# Reading a minibinder interface, one swap at a time

Our target is the HTH marR-type domain-containing protein from an unclassified Microbacterium.

Here is the target sequence, which may be one domain of the protein: MAGEAPAATRRPLDGLAGHLVRRVQQRHTALWAEVVSPVVTGPQYAVLAVLAEQPGSSQRELGAALDLDASTIAGLVARLESRGQISREPDEVDARKKTLRLTPAGETLRASLAPRVDALQDALTGALTPGEREQLRDLLHRILAD

And here is our starting minibinder: SPLEELYKAFSEKLKEARKKVNSPAFQEFLRRVAEAKTAEELQKAADDYDPGDSEDAKELQKAAYSLAADIGIASPEEARKILERIREIIAQ

Predicted structure:
């Protein structure tokens, strides 16, 4: 006989995948502050990470890459810019187009946080086997592909 | 070390800013930085400070943000030590 049932199966709404996703997101947010940074938020890091891979993105392109509405991405960009972590520069082809890039301070910050973001993934999914983690990623990708 | 380099940068920017800036807001900013016990408190001090058009004050504020970010990922002992050093240099 198995031991006791998992705590999640004994709670109201545990049969709703959407509710479980919300609870996992809450855990991710708490772990982020503890494992990654108490002062750089997940969305702020995501902006730094995307610009490391796609330097010269416009604000609109950055919002699309992160699946964030225009108001949310504008606030993130303004905050990071005021802190000296990203900068705006004229586009090389069309000077009227403004593009975003990491500053040296922003790149140093991103690089310092990246291994902690990797450790967060392990902390979040620590109860899962490596195979189960791969399956979870595949299932999440399928949900988001629609 | 990266944290030592950031401390040195902050120290240099503090010296430059003090030569030209002496507003009540600047003194309150320095007081809050000196009293900060956490990365969050240090970042909050920077968030609440308006450096206006002073480039020296802006550069000091950016140095404070860089310190807060690295203090936030440092061990508790390293964070405590660097915050004490910041307090000491401000007291000079």
């Amino acid at each position: 006989m198995a031991g006791e049932a998992p705590a999640a199966t004994r709670r109201p709404l545990d049969g709703l995948a959407g509710h479980l996703v919300r609870r996992v997101q809450q855990r991710h947010t708490a772990l982020w502050a503890e494992v990654v940074s108490p002062v750089v938020t997940g969305p702020q890091y995501a902006v730094l990470a995307v610009l490391a891979e796609q330097p010269g993105s416009s604000q609109r392109e950055l919002g699309a890459a992160l699946d964030l509405d225009a108001s949310t991405i504008a606030g993130l960009v303004a905050r990071l810019e005021s802190r000296g972590q990203i900068s705006r520069e004229p586009d090389e082809v069309d000077a009227r187009k403004k593009t975003l890039r990491l500053t040296p301070a922003g790149e140093t910050l991103r690089a310092s946080l990246a291994p902690r973001v990797d450790a967060l993934q392990d902390a979040l999914t620590g109860a899962l086997t490596p195979g189960e983690r791969e399956q979870l990623r595949d299932l999440l990708h399928r949900i988001l592909a629609d | 070390s990266p944290l030592e380099e950031l401390y040195k940068a902050f120290s240099e920017k503090l010296k430059e800013a003090r030569k030209k800036v002496n507003s009540p807001a600047f003194q309150e900013f320095l007081r809050r930085v000196a009293e900060a016990k956490t990365a969050e408190e240090l970042q909050k001090a920077a968030d609440d400070y308006d450096p206006g058009d002073s480039e020296d004050a802006k550069e000091l504020q950016k140095a404070a943000y860089s310190l807060a970010a690295d203090i936030g990922i440092a061990s508790p002992e390293e964070a405590r030590k660097i915050l004490e050093r910041i307090r000491e240099i401000i007291a000079q």

Every structure and outcome we discuss is a computed prediction, not a laboratory measurement.

## 1. Glu40His

We begin with Glu40His, in the binder's third helix, and it ranks worse than the starting design, our first baseline. The glutamate rests against Pro38 in a target loop. With histidine there, the binder has no reliable predicted placement, so we have no new contacts to explain the loss. We keep the baseline.

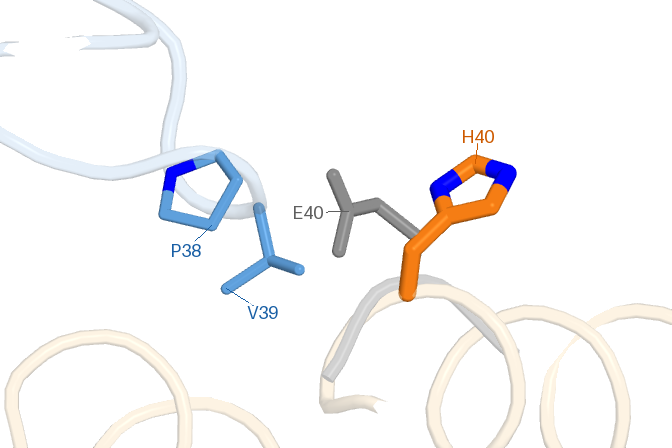
Glu40His beside target Pro38 and Val39, with the old side chain in gray, the new one in orange and target residues in blue. Here and below, any dashes link polar atoms that lie close in one sampled model; the text goes by what most predictions agree on, which may be fewer bonds.

## 2. Glu40Ile + Lys62His

With Glu40Ile + Lys62His, predicted affinity increases greatly. Isoleucine still lies against target Pro38, and a hydrocarbon side chain plausibly suits that nonpolar ring. Over in the binder's fourth helix, Lys62 touches only target Gly84. Histidine keeps that contact, adds target Arg83 and forms a hydrogen bond with the backbone of target Ser82. We cannot divide the credit between the swaps, and both enter the new baseline.

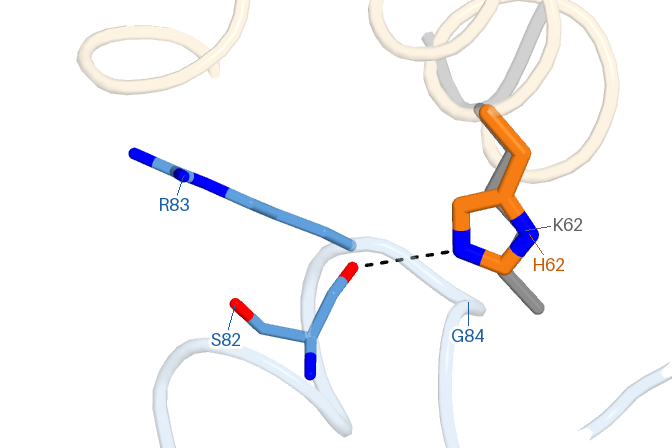
Lys62His with target Ser82, Arg83 and Gly84.

## 3. Tyr65Phe + Ala91Ser

Tyr65Phe + Ala91Ser is computed to be favorable. In the fourth helix, the binder's tyrosine leans on target Arg83, while phenylalanine also reaches target Val39 and Gln85. Perhaps the ring settles in better without its hydroxyl. There is a trade, since binder Gln43 loses its hydrogen bond to the Val39 backbone and its contacts with Arg83. Position 91, in the fifth helix, makes no lasting target contact either way. That points toward the ring without proving it, and we carry both swaps forward.

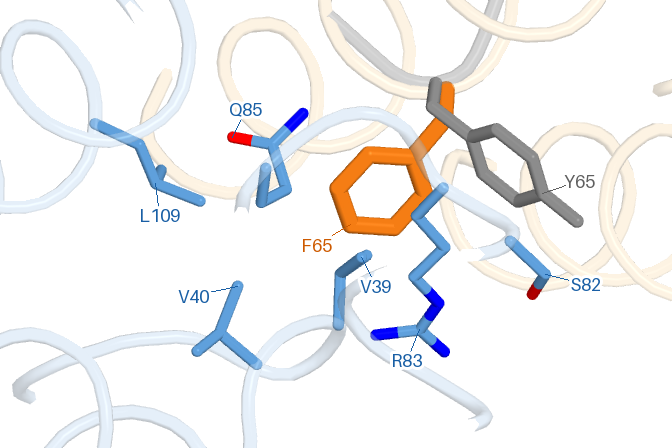
Tyr65Phe among target residues including Val39, Arg83 and Gln85.

## 4. Asp47Asn + His62Glu

The candidate Asp47Asn + His62Glu ranks far worse, and the binder cannot be placed with confidence. Consider what the baseline has here: Asp47, on its third helix, forms salt bridges with target Arg79 and Arg83. Asparagine has a similar shape but no charge. Meanwhile, glutamate replaces the histidine that bonds to the target's Ser82 backbone. Either change could be responsible.

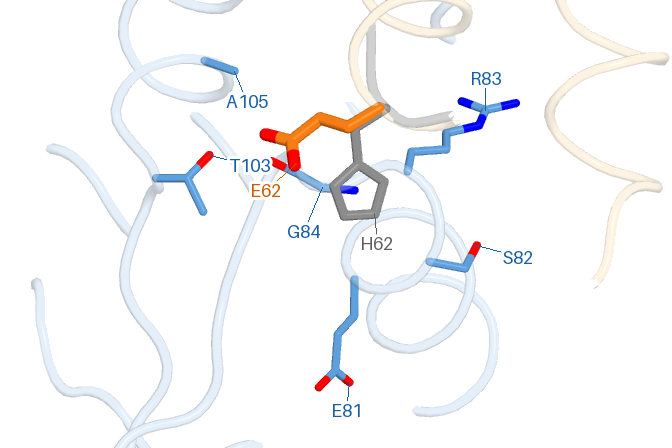
His62Glu laid onto the baseline pose, near target Glu81, Ser82, Arg83 and Gly84.

## 5. Ile73Leu

Next is Ile73Leu, which is predicted to impair binding. This fourth-helix isoleucine touches target Ser37 and Arg116, and its backbone hydrogen-bonds to that arginine. Leucine holds on to Arg116 but exchanges Ser37 for target Leu113. Farther away, binder Phe65 loses target Val39 and Gln85, although binder Gln43 regains some earlier contacts. Moving one branch of a side chain seems enough to reseat the interface, so Ile73 stays.

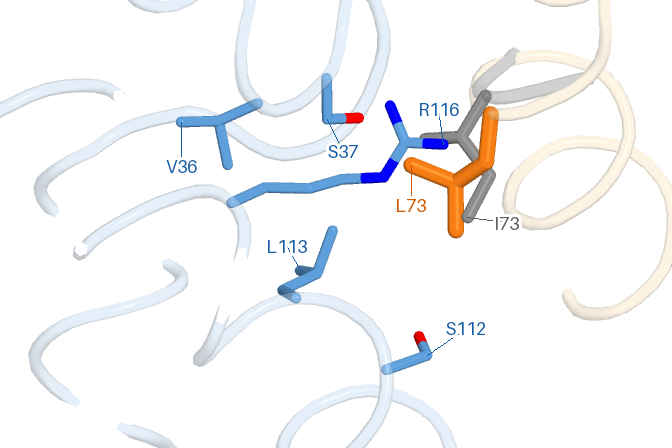
Ile73Leu with target Ser37, Leu113 and Arg116.

## 6. Phe65Leu + Gly72Ser

Predicted affinity decreases sharply with Phe65Leu + Gly72Ser, and no dependable pose emerges. Leucine lacks the flat ring that spans target Val39, Arg83 and Gln85. Serine adds a side chain to the fourth helix where glycine just grazes target Pro38. We may be opening a gap in one place and crowding another, but this candidate cannot separate the two.

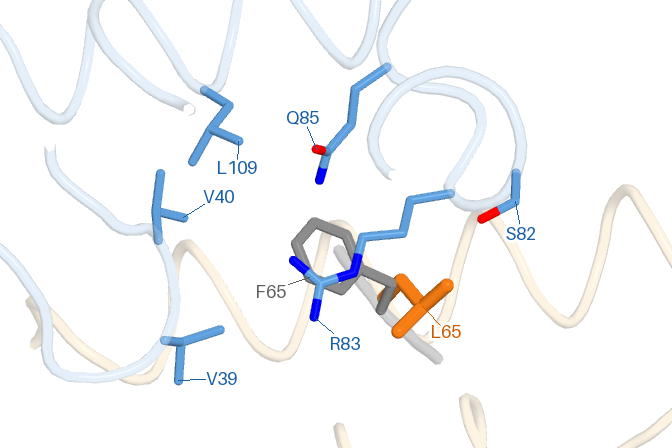
Phe65Leu facing target Val39, Arg83 and Gln85.

## 7. Asp56Glu

Asp56Glu, in the fourth helix, ranks worse. Neither acid makes steady contact with the target. Even so, binder Phe65 slips away from target Val39 and Gln85, while binder Gln43 picks up the Val39 backbone and target Arg83. The contacts do not tell us how an extra methylene brings this about.

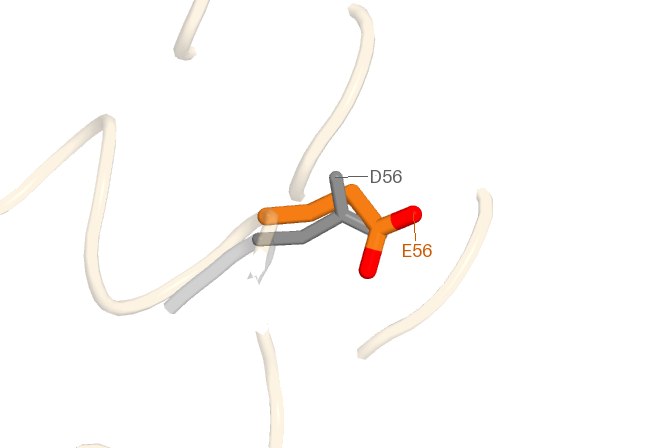
Asp56Glu, with no target residue near enough to draw.

## 8. Gln43Leu + Ile73Val

Now take Gln43Leu + Ile73Val, computed to be strongly unfavorable. In the third helix, leucine touches target Val39 just as glutamine does. The shorter valine meets target Val36 and Arg116, but gives up target Ser37 and the backbone hydrogen bond to Arg116. Packing also loosens elsewhere: binder Ile40, Asp47 and Phe65 no longer nestle against target Pro38, Arg79 and Val39, respectively. These scattered losses probably matter, whichever swap causes them.

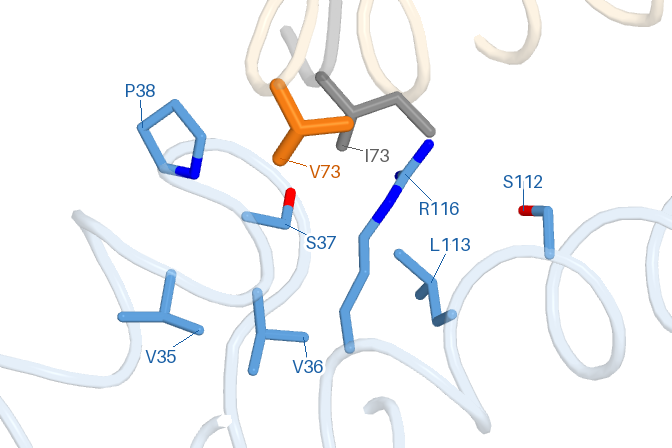
Ile73Val near target Val36, Ser37 and Arg116.

## 9. Gly72Ser

On its own, Gly72Ser ranks far worse. Locally it looks attractive: where glycine hardly reaches target Pro38, serine sits against Pro38 and Val39 and hydrogen-bonds to target Ser37. But binder Phe65 loses target Val39 and Gln85, and binder Asp47 loses its packing against target Arg79. A reasonable inference is that glycine allows a close approach that serine obstructs. This swap alone could also account for candidate 6.

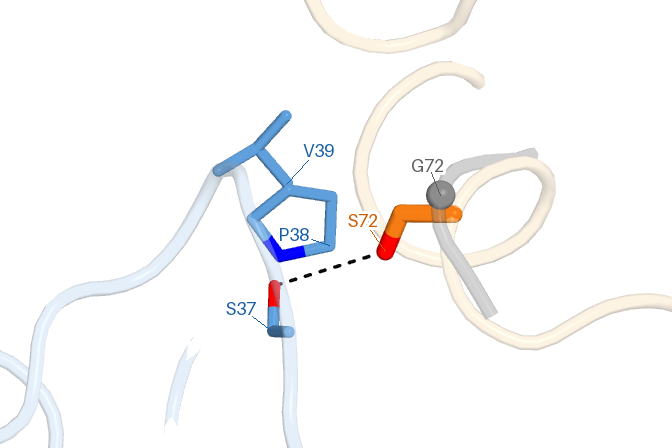
Gly72Ser alongside target Ser37, Pro38 and Val39.

## 10. Asp47Ser + Ala68Pro

Asp47Ser + Ala68Pro is predicted to impair binding severely, leaving the pose uncertain. Neutral serine cannot replace the salt bridges to target Arg79 and Arg83. Binder Ala68 only brushes target Val39, but it lies within the fourth helix, where proline would interrupt backbone hydrogen bonding. Both are plausible causes.

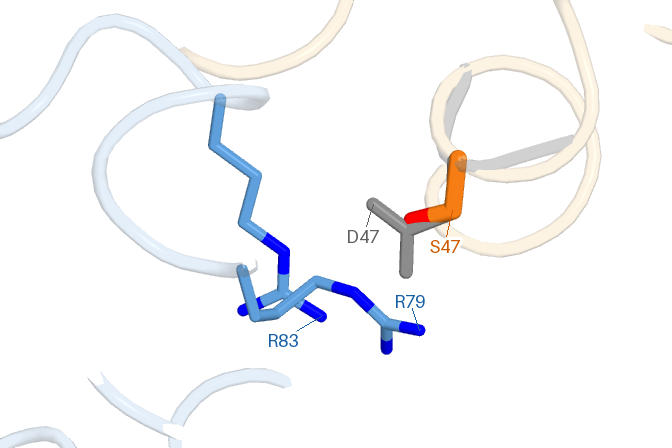
Asp47Ser laid onto the baseline pose, opposite target Arg79 and Arg83.

## 11. Ser66Tyr + Ala69Trp

For Ser66Tyr + Ala69Trp, predicted affinity decreases steeply. In the baseline, these small fourth-helix residues make only glancing contacts, Ser66 with target Gln85 and Ala105, and Ala69 with target Val39, Val40 and Leu109. With aromatic rings at both sites, we get no trustworthy placement, possibly because there is too little room. A light contact need not mean a cavity waiting to be filled.

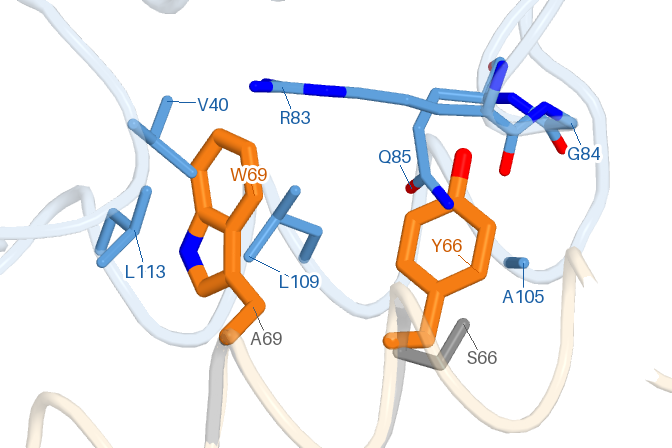
Ser66Tyr + Ala69Trp laid onto the baseline pose, near target Val40, Gln85, Ala105 and Leu109.

## 12. Gln61Tyr + Ile73Gln

The pair Gln61Tyr + Ile73Gln ranks much worse, again without a reliable pose. Binder Gln61, in the fourth helix, skims target Ser82, and tyrosine may be too bulky there. At position 73, a polar amide replaces the hydrocarbon lying against target Ser37 and Arg116. We cannot say which matters more.

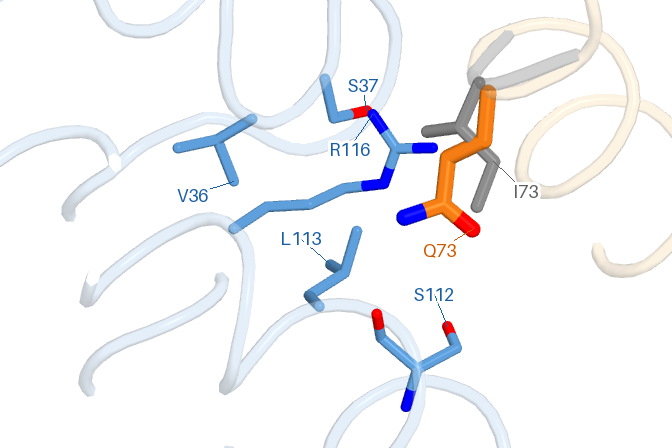
Ile73Gln laid onto the baseline pose, by target Ser37, Leu113 and Arg116.

## 13. Asp47Gln + His62Leu

Asp47Gln + His62Leu is computed to be highly unfavorable. No convincing complex appears, so we reason from the baseline. Glutamine removes the charge facing target Arg79 and Arg83, and leucine's side chain cannot hydrogen-bond to the target's Ser82 backbone. As in candidate 4, two polar attachments to the same target helix change together.

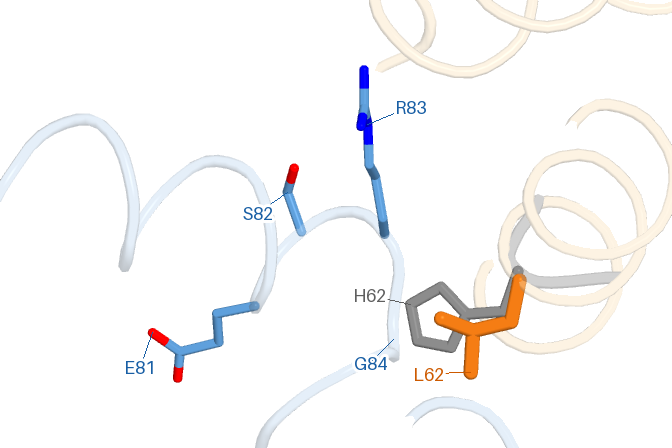
His62Leu laid onto the baseline pose, with target Glu81 through Gly84.

## 14. Ala39Gly + Asp47Arg

With Ala39Gly + Asp47Arg, the design ranks far worse and its placement is unresolved. Arginine puts a positive charge opposite target Arg79 and Arg83, where we would expect repulsion. Binder Ala39 makes only faint contact with target Val39, though glycine could contribute by destabilizing the third helix.

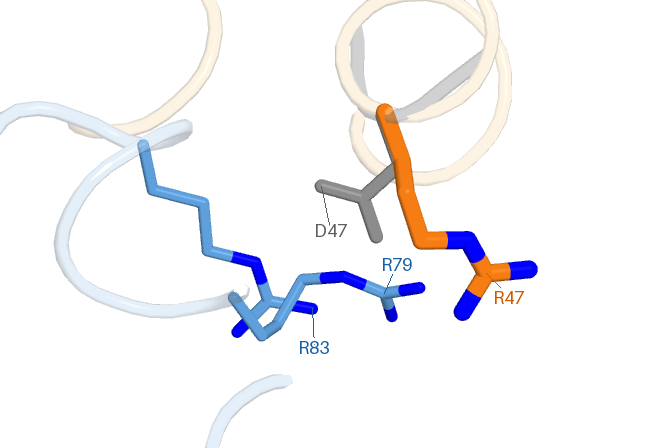
Asp47Arg laid onto the baseline pose, with target Arg79 and Arg83.

## 15. Ile40Arg + Ile73Met

Ile40Arg + Ile73Met leaves predicted affinity essentially unchanged. Arginine trades packing against target Pro38 for a hydrogen bond to its backbone. Methionine gives up target Ser37, reaches target Ser112 and Leu113, and preserves both the packing and the backbone hydrogen bond with target Arg116. Each swap may be tolerated, or a gain may cancel a loss. The baseline keeps its isoleucines.

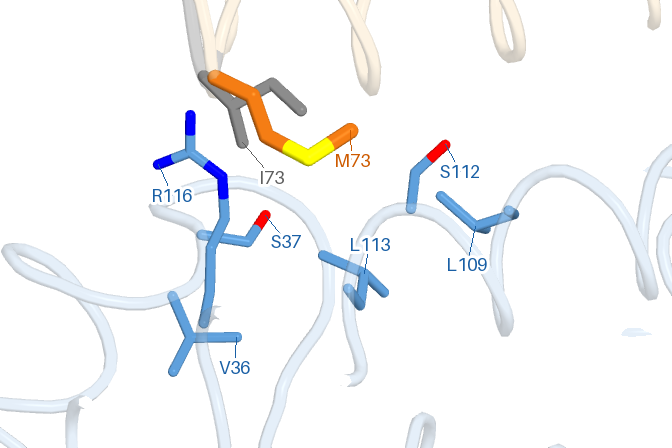
Ile73Met among target Ser37, Ser112, Leu113 and Arg116.

## 16. Phe65Tyr + Ala68Leu

Phe65Tyr + Ala68Leu is predicted to impair binding greatly, and the pose becomes unreliable. The hydroxyl returns to the ring facing target Val39, Arg83 and Gln85. Our early baselines dock with that tyrosine, so suspicion falls more on leucine, which may crowd Val39 where alanine scarcely meets it. That remains an inference, since leucine is not tested alone.

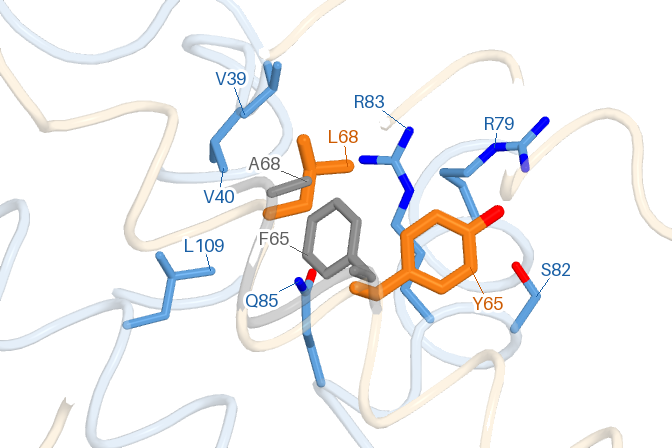
Phe65Tyr + Ala68Leu near target Val39, Arg83 and Gln85.

## 17. Gln61Thr + Gly72Phe

The candidate Gln61Thr + Gly72Phe ranks far worse. Threonine loses glutamine's slight contact with target Ser82. Phenylalanine lies against target Arg116, whereas glycine sits by target Pro38, and the whole binder shifts. Binder Ile73 gains target Ser112, but Phe65 parts from target Val39 and Gln85, and Asp47 no longer rests against target Arg79. These are the losses we saw with Gly72Ser, again suggesting little room at position 72.

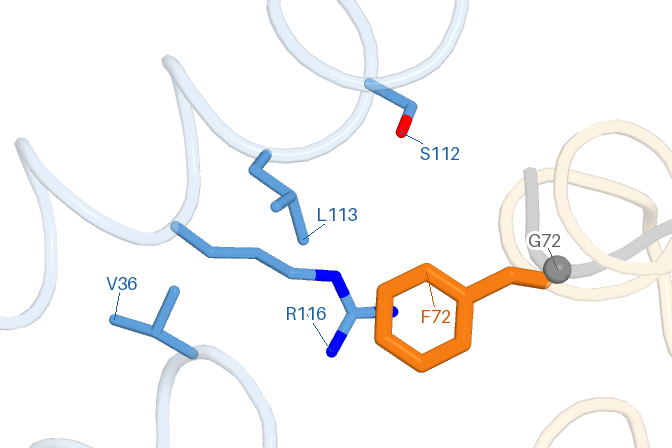
Gly72Phe with the old binder laid onto the new pose, near target Val36, Ser112, Leu113 and Arg116.

## 18. Asp70Ala

Asp70Ala is predicted to improve binding. Neither residue has a lasting contact with the target, so the contacts offer no explanation. Alanine favors helices more than aspartate does, and it might steady the fourth helix, which carries binder His62, Phe65 and Ile73. We take this swap into the baseline.

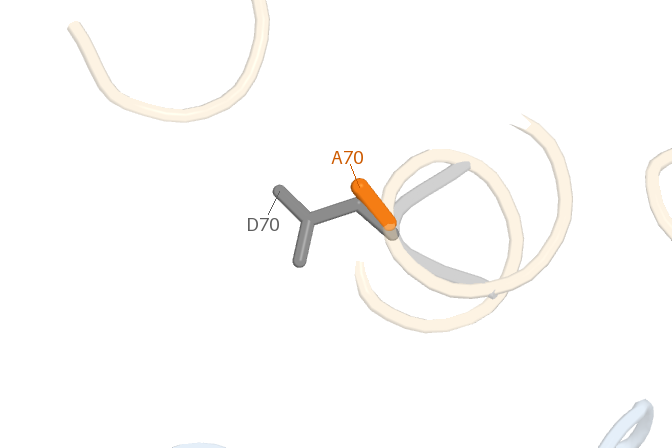
Asp70Ala, with no target residue within drawing distance.

## What this target wants from a binder

Candidate 18 is our best design overall. It carries Glu40Ile + Lys62His + Tyr65Phe + Asp70Ala + Ala91Ser, ranks far better than the start and has a confidently predicted interface.

Here is its sequence: SPLEELYKAFSEKLKEARKKVNSPAFQEFLRRVAEAKTAIELQKAADDYDPGDSEDAKELQHAAFSLAAAIGIASPEEARKILERIREIISQ

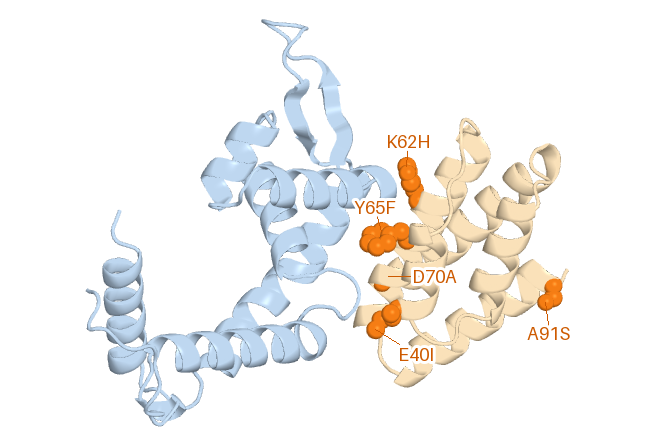
The whole final complex, with the target in pale blue, the binder in pale orange and side chains that differ from the start as orange spheres.

So what do the predictions favor? Two binder helices carry the interface. On the third, Ile40 and Gln43 cover target Pro38 and Val39, while Asp47 offers a negative charge to target Arg79 and Arg83. Every candidate lacking that aspartate ranks far worse, though each includes a second swap. Position 40 need not be nonpolar, since arginine holds level when paired with Met73, but histidine is disfavored there.

On the fourth helix, the predictions favor histidine at 62, bonded to the target's Ser82 backbone, and phenylalanine at 65, spanning target Val39, Arg83 and Gln85, although both arrive with other swaps. Position 73 suits a nonpolar side chain against target Arg116, with its backbone hydrogen bond intact. Shape matters there, as isoleucine ranks above leucine.

The predictions also favor keeping glycine at binder position 72. Less directly, they argue against large side chains at 61, 66, 68 and 69, and against proline within this helix. Be wary of a new local contact that costs established ones. And look beyond the contact surface, where the predictions prefer aspartate to glutamate at binder position 56, and alanine to aspartate at 70.